User: My target is a thioredoxin from Agaricomycotina, a small redox protein.

Target sequence: MSTPAVTPITSYKQFKELLESGKTFVIDFWATWCGPCRQIRPIFEKLAEKKEFTEKLEFYSVDVDEQAEIAQEVGITAMPTFIAFKDGKKLSETIGAVPAKLNALISQAVAA

Starting minibinder: ENIQFLGPGEGKLHAFLRRDGKVRLVAFRSIEEARRVLTPEEFEAFKEGVRRYRRIMEEEARQ

Backbone model:
Amino acid sequence: MSTPAVTPITSYKQFKELLESGKTFVIDFWATWCGPCRQIRPIFEKLAEKKEFTEKLEFYSVDVDEQAEIAQEVGITAMPTFIAFKDGKKLSETIGAVPAKLNALISQAVAA
Amino acid sequence: ENIQFLGPGEGKLHAFLRRDGKVRLVAFRSIEEARRVLTPEEFEAFKEGVRRYRRIMEEEARQ
């Protein structure tokens, strides 16, 4: 699709609606002051363009500066953090800018 | 917990601070600045958050 594959979550209501939707999705929790977050973001965006993933998984981001309530509710303690959700529950998470771990998390979420 | 440390960045220490039911992002140039700005209770939690962050990052480096 021609639009950005990663959709920013811009409200707490949007986040809660996603949890209630029955969708499987992954969220990139990031901040502008977090250098590693910026370094791994292009990798996350490339993964979000792959049809084998997007057929099963939606890709989102949360700017923790703008969405502190979301970040606190999910328990973010370091960044970047990637969290996969299925049926309103946390499926898995990975902390740090480690592409292999990110790839593994997304592959698991697709297979779930 | 009224404060949650998030990590260093751009020369500052970043955290969520909850007061009066509102969560805000705060940043300190140093631990000493945090001591001056936070209540004693908040500051003790902030220090524990820093230790927790270091532990998490050390574990991630091994994986």

Where does the binder sit?

Advisor: It covers the target's loop residues Trp33 and Gly75 to Met79, a helix bearing Ala68, Ala71 and Gln72, and a patch around Ile95 and Lys101. All structures and binding effects here are model predictions, so experiments might show otherwise.

User: Taking the start as the working design, what does H14I do?

Advisor: It is predicted to diminish binding greatly. His14, on the binder's second strand, rests against target Trp33. With isoleucine there is no reliable pose, which suggests that a branched hydrocarbon cannot replace that ring. His14 stays.

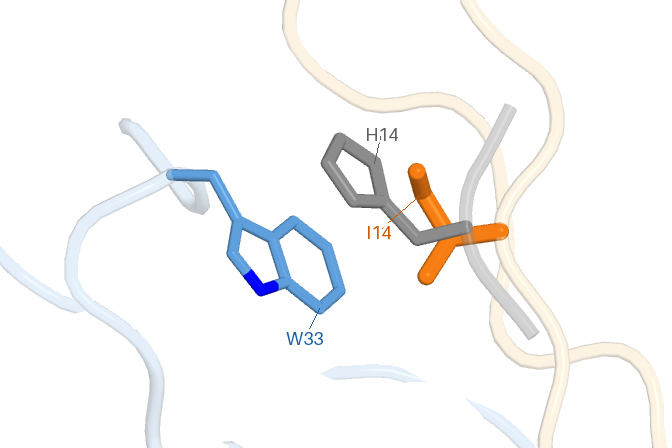
H14I is shown beside target Trp33, with the old side chain gray, the new one orange and target residues blue. Here and below, any dashes link polar atoms that lie close in one sampled model; the text follows the consensus of the predictions, so the two can differ.

User: And L6I?

Advisor: Predicted affinity rises, and L6I enters the working design. On the binder's first strand, Leu6 touches target Trp33 and Ile76. Isoleucine keeps both and adds Thr77, perhaps because it branches nearer the backbone. Binder Leu25 also gains target Trp33, while binder Glu60 leaves target Ile95.

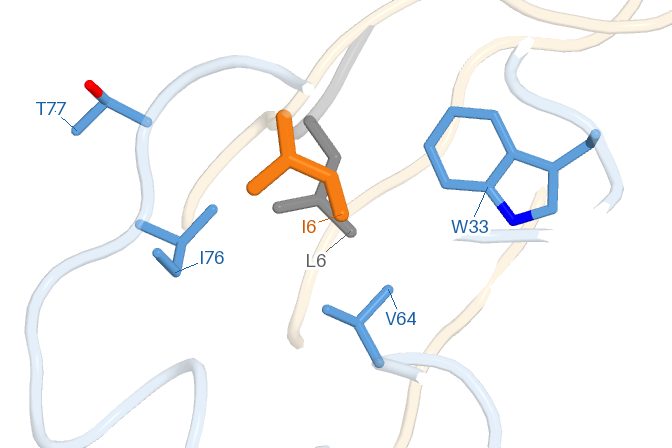
L6I is shown with target Trp33, Val64, Ile76 and Thr77.

User: What about I6A together with R52L?

Advisor: The pair is computed to be unfavorable and is dropped. Ala6 only grazes the target residues that isoleucine lies against. On the binder's second helix, Leu52 meets target Thr77 more fully than arginine does, and binder Gln4 gains contacts with target Gly75 and Ile76. Lost packing at position 6 may outweigh these gains, but this step cannot separate the mutations.

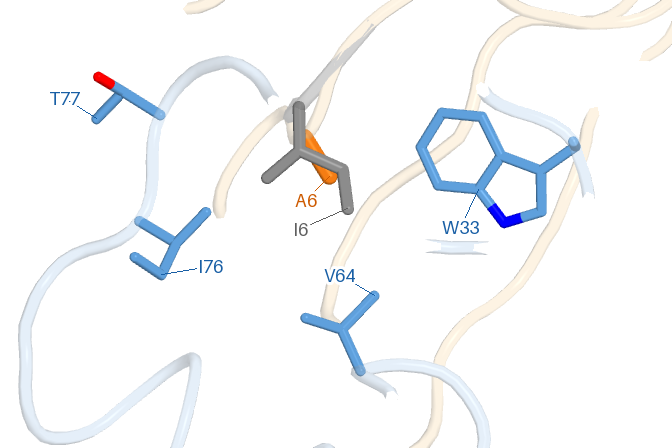
I6A is shown with target Trp33, Val64, Ile76 and Thr77.

User: How does H14E fare?

Advisor: Predicted affinity falls sharply, so histidine remains. The variant has no dependable pose. A negatively charged carboxylate is probably a poor partner for the aromatic surface of target Trp33.

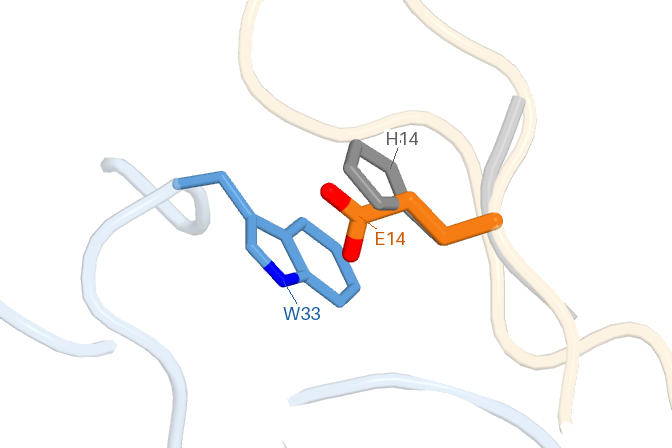
H14E is overlaid on the earlier pose beside target Trp33.

User: What happens with F16L?

Advisor: This mutation is predicted to boost binding and is carried forward. Phe16, on the binder's second strand, contacts target Val64, Ala68, Ala71, Gln72 and Ile76. Leucine keeps just the helical residues Ala68, Ala71 and Gln72. Binder Gln4 gains a hydrogen bond to the backbone of target Ile76, while binder Ile6 loses target Thr77. The smaller side chain may let the sheet settle better against the helix.

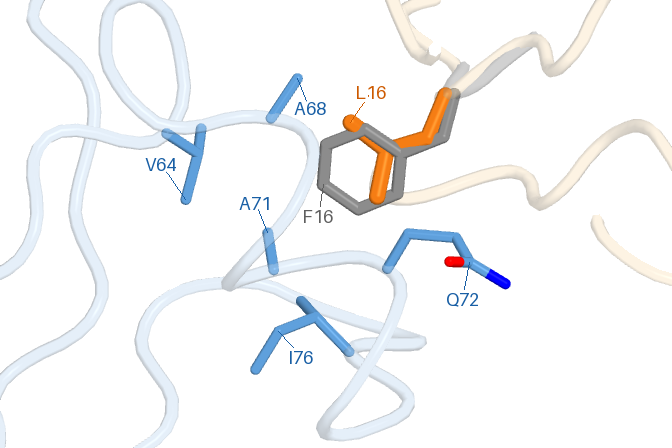
F16L is shown with target Val64, Ala68, Ala71, Gln72 and Ile76.

User: And I6Q with E60M?

Advisor: That variant is predicted to bind far more weakly, and neither mutation is kept. Binder Ile6 normally nestles against target Trp33 and Ile76, and binder Glu60 forms a salt bridge with target Lys101. No trustworthy pose emerges after the change. A polar amide in a hydrophobic patch is a plausible cause, though methionine could contribute.

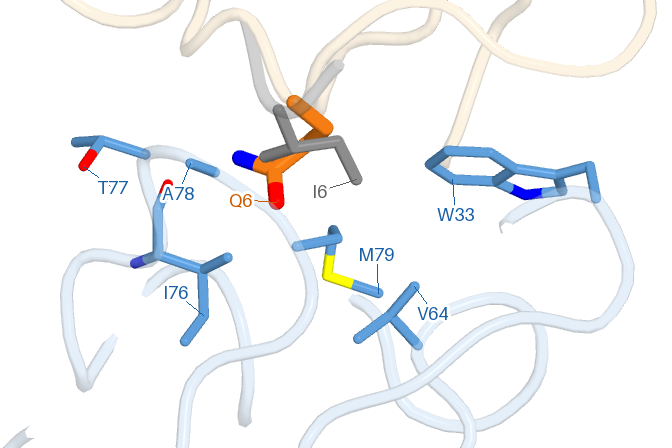
I6Q is overlaid on the earlier pose near target Trp33, Ile76 and Met79.

User: What does H14R do?

Advisor: Predicted affinity is about unchanged, and the working design keeps His14. Arginine lies against target Trp33 as histidine does, possibly because both offer a flat, nitrogen-containing group that suits an aromatic ring.

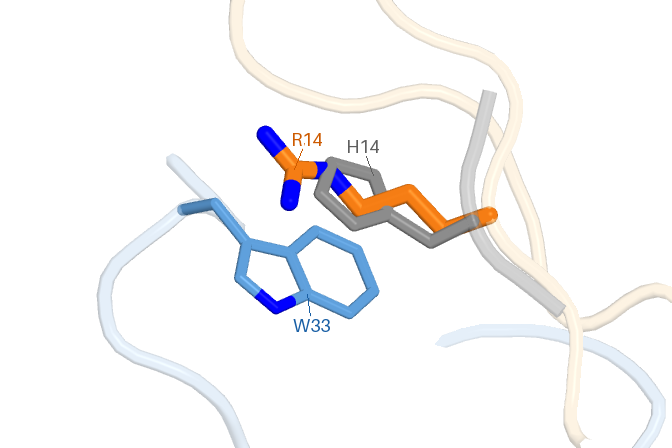
H14R is shown beside target Trp33.

User: How about L25A?

Advisor: It is computed to be favorable and joins the working design. Leu25, on the binder's third strand, touches target Trp33, Val64 and Asp65, whereas alanine reaches only Asp65. Binder His14 now hydrogen-bonds to Trp33, so removing bulk may give that pair room to align.

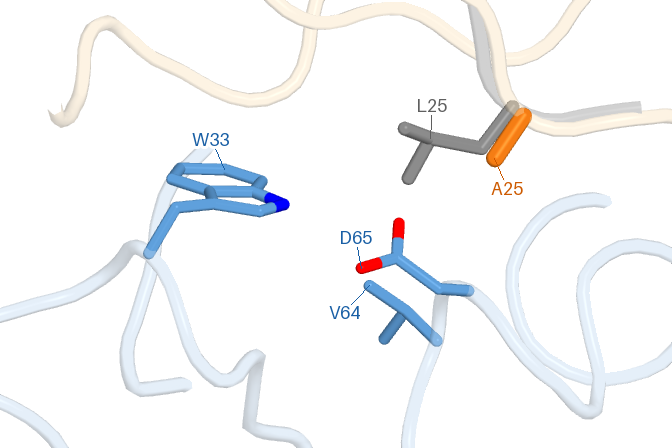
L25A is shown with target Trp33, Val64 and Asp65.

User: What comes of Y53W plus E60V?

Advisor: The design is predicted to bind more tightly, and both mutations are adopted. On the binder's second helix, Trp53 keeps tyrosine's contact with target Ala78. Val60 trades the salt bridge to target Lys101 for packing against target Ile95, while binder Gln63 comes to rest on Lys101. Better hydrophobic coverage may explain the gain, but neither mutation can be credited alone.

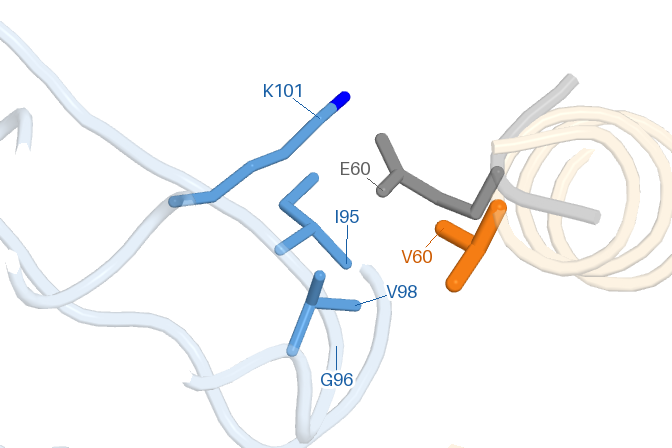
E60V is shown with target Ile95, Gly96, Val98 and Lys101.

User: And I56F?

Advisor: Predicted affinity falls, so Ile56 stays. Either side chain reaches target Ile95 from the binder's second helix. With phenylalanine, however, binder Val60 loses Ile95 and binder Gln63 loses its packing against target Lys101. The ring may prop the helix away.

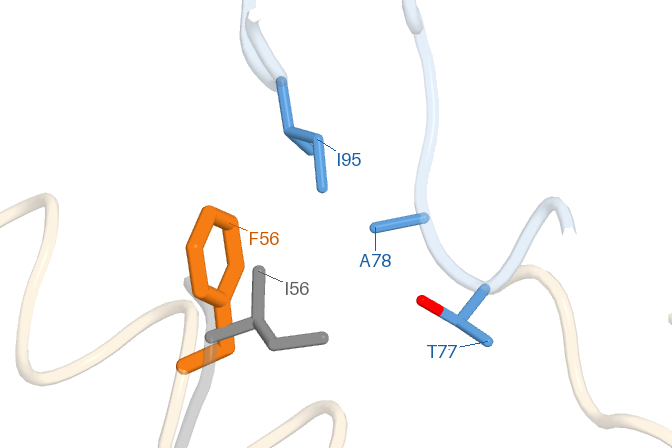
I56F is shown with target Thr77, Ala78 and Ile95.

User: What does I6F do?

Advisor: It is predicted to diminish binding and is set aside. Phenylalanine keeps target Trp33 and Ile76 and adds Val64 and Met79. Binder Gln4 exchanges packing against target Gln72 for a hydrogen bond to the backbone of target Ala71. Despite its wider reach, the ring may crowd the site.

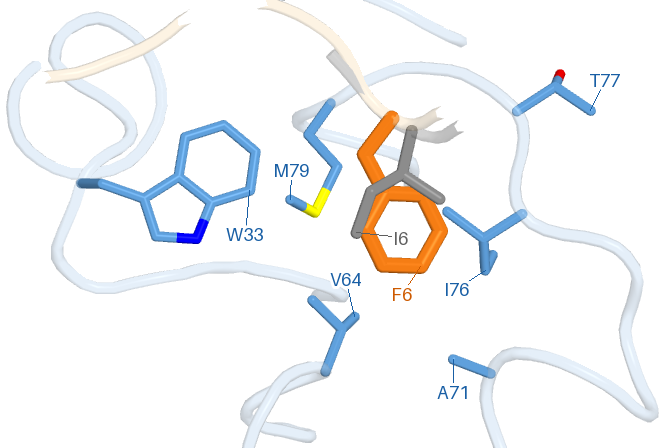
I6F is shown with target Trp33, Val64, Ile76 and Met79.

User: How does V60F turn out?

Advisor: This step is computed to be unfavorable, leaving Val60 in place. Phenylalanine still touches target Ile95, but binder Gln63 no longer lies against target Lys101. Extra bulk may displace the end of the helix.

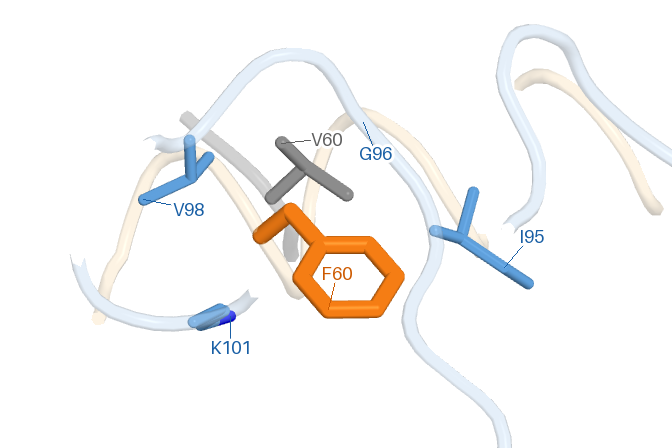
V60F is shown with target Ile95, Gly96, Val98 and Lys101.

User: What about F5E?

Advisor: Predicted affinity falls steeply, and Phe5 is retained. This first-strand binder residue only brushes target Ile76 and Thr77, so its contacts do not explain why the variant lacks a reliable pose. Phenylalanine might instead support the binder's own fold.

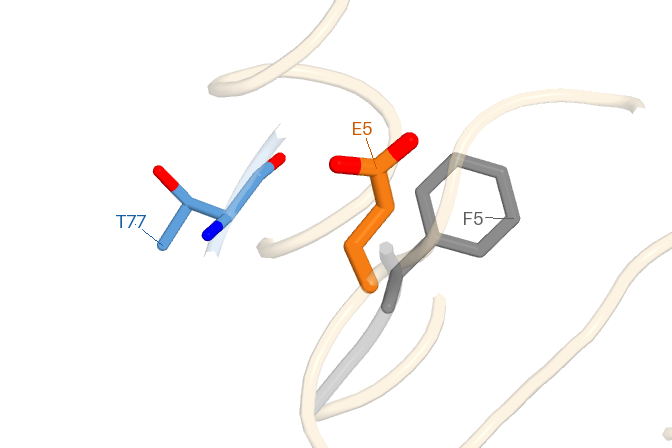
F5E is overlaid on the earlier pose beside target Thr77.

User: And G7L?

Advisor: The variant is predicted to bind much more weakly, so Gly7 stays. On the binder's first strand, glycine makes only glancing contact with target Trp33, and leucine yields no convincing pose. There may be no room for a large side chain, or the backbone may need glycine's flexibility.

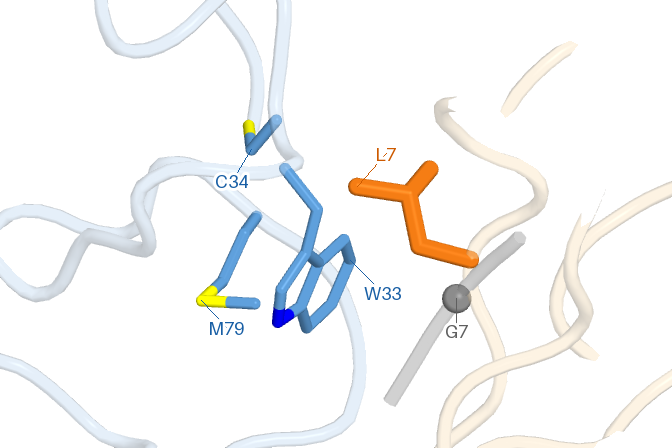
G7L is shown with target Trp33, Cys34 and Met79.

User: What happens with the reversal I6L?

Advisor: Predicted affinity holds roughly steady, and Ile6 remains. Both side chains contact target Trp33 and Ile76, and binder Gln4 gains a hydrogen bond to the backbone of target Ala71. Isoleucine's earlier advantage may depend on its surroundings, since its extra contact with target Thr77 disappears with F16L.

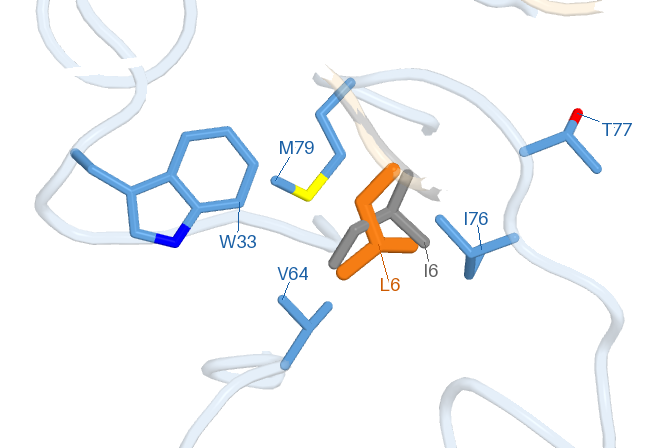
I6L is shown with target Trp33, Val64, Ile76 and Thr77.

User: How does H14L fare?

Advisor: It is computed to be strongly unfavorable and is discarded. Leucine still touches target Trp33 but cannot make histidine's hydrogen bond. Binder Gln4, Ile6 and Val60 also lose their packing against target Gln72, Trp33 and Ile95, respectively. Hydrophobic contact alone seems insufficient here.

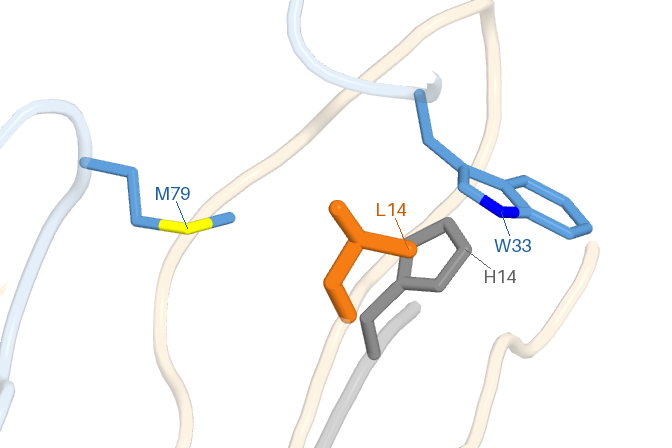
H14L is shown with target Trp33 and Met79.

User: And Q4V?

Advisor: It is computed to be about neutral, so Gln4 stays. On the binder's first strand, glutamine leans on target Gln72 and hydrogen-bonds to the backbone of target Ile76. Valine instead touches target Thr77, which may compensate.

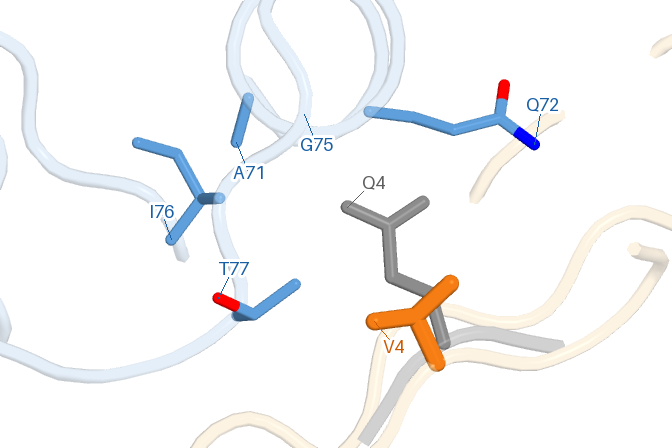
Q4V is shown with target Gln72, Ile76 and Thr77.

User: Which design is best overall?

Advisor: The working design with L6I, F16L, L25A, Y53W and E60V is predicted to bind far more tightly than the start, and its interface is modelled with confidence.

Its sequence is: ENIQFIGPGEGKLHALLRRDGKVRAVAFRSIEEARRVLTPEEFEAFKEGVRRWRRIMEEVARQ

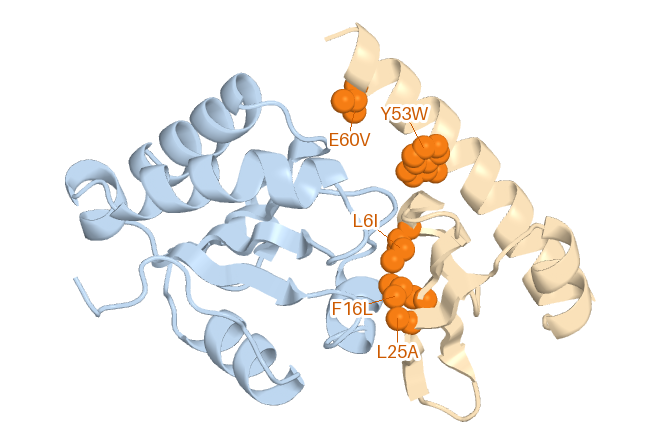
The final complex has the target in pale blue and the binder in pale orange, with side chains that differ from the start as orange spheres.

User: What does this target want from a binder?

Advisor: The predictions favor a close fit around target Trp33. Binder position 14 suits histidine or arginine, and position 6 suits isoleucine or leucine, bridging Trp33 and target Ile76. Binder Glu10, never varied, also touches Trp33 and pairs with target Arg38.

Elsewhere, they favor modest nonpolar side chains: binder Leu16 against the target's Ala68 to Gln72 stretch, binder Ala25 beside target Asp65, and binder Ile56 and Val60 over target Ile95. Val60's gain over glutamate is seen only together with binder Trp53, which covers target Ala78. Binder position 4 accepts glutamine or valine.

In the binder, the predictions argue against isoleucine, leucine or glutamate at 14, phenylalanine at 6, 16, 56 or 60, glutamate at 5 and leucine at 7. Alanine and glutamine at 6 also look unfavorable, though each appears only alongside another mutation.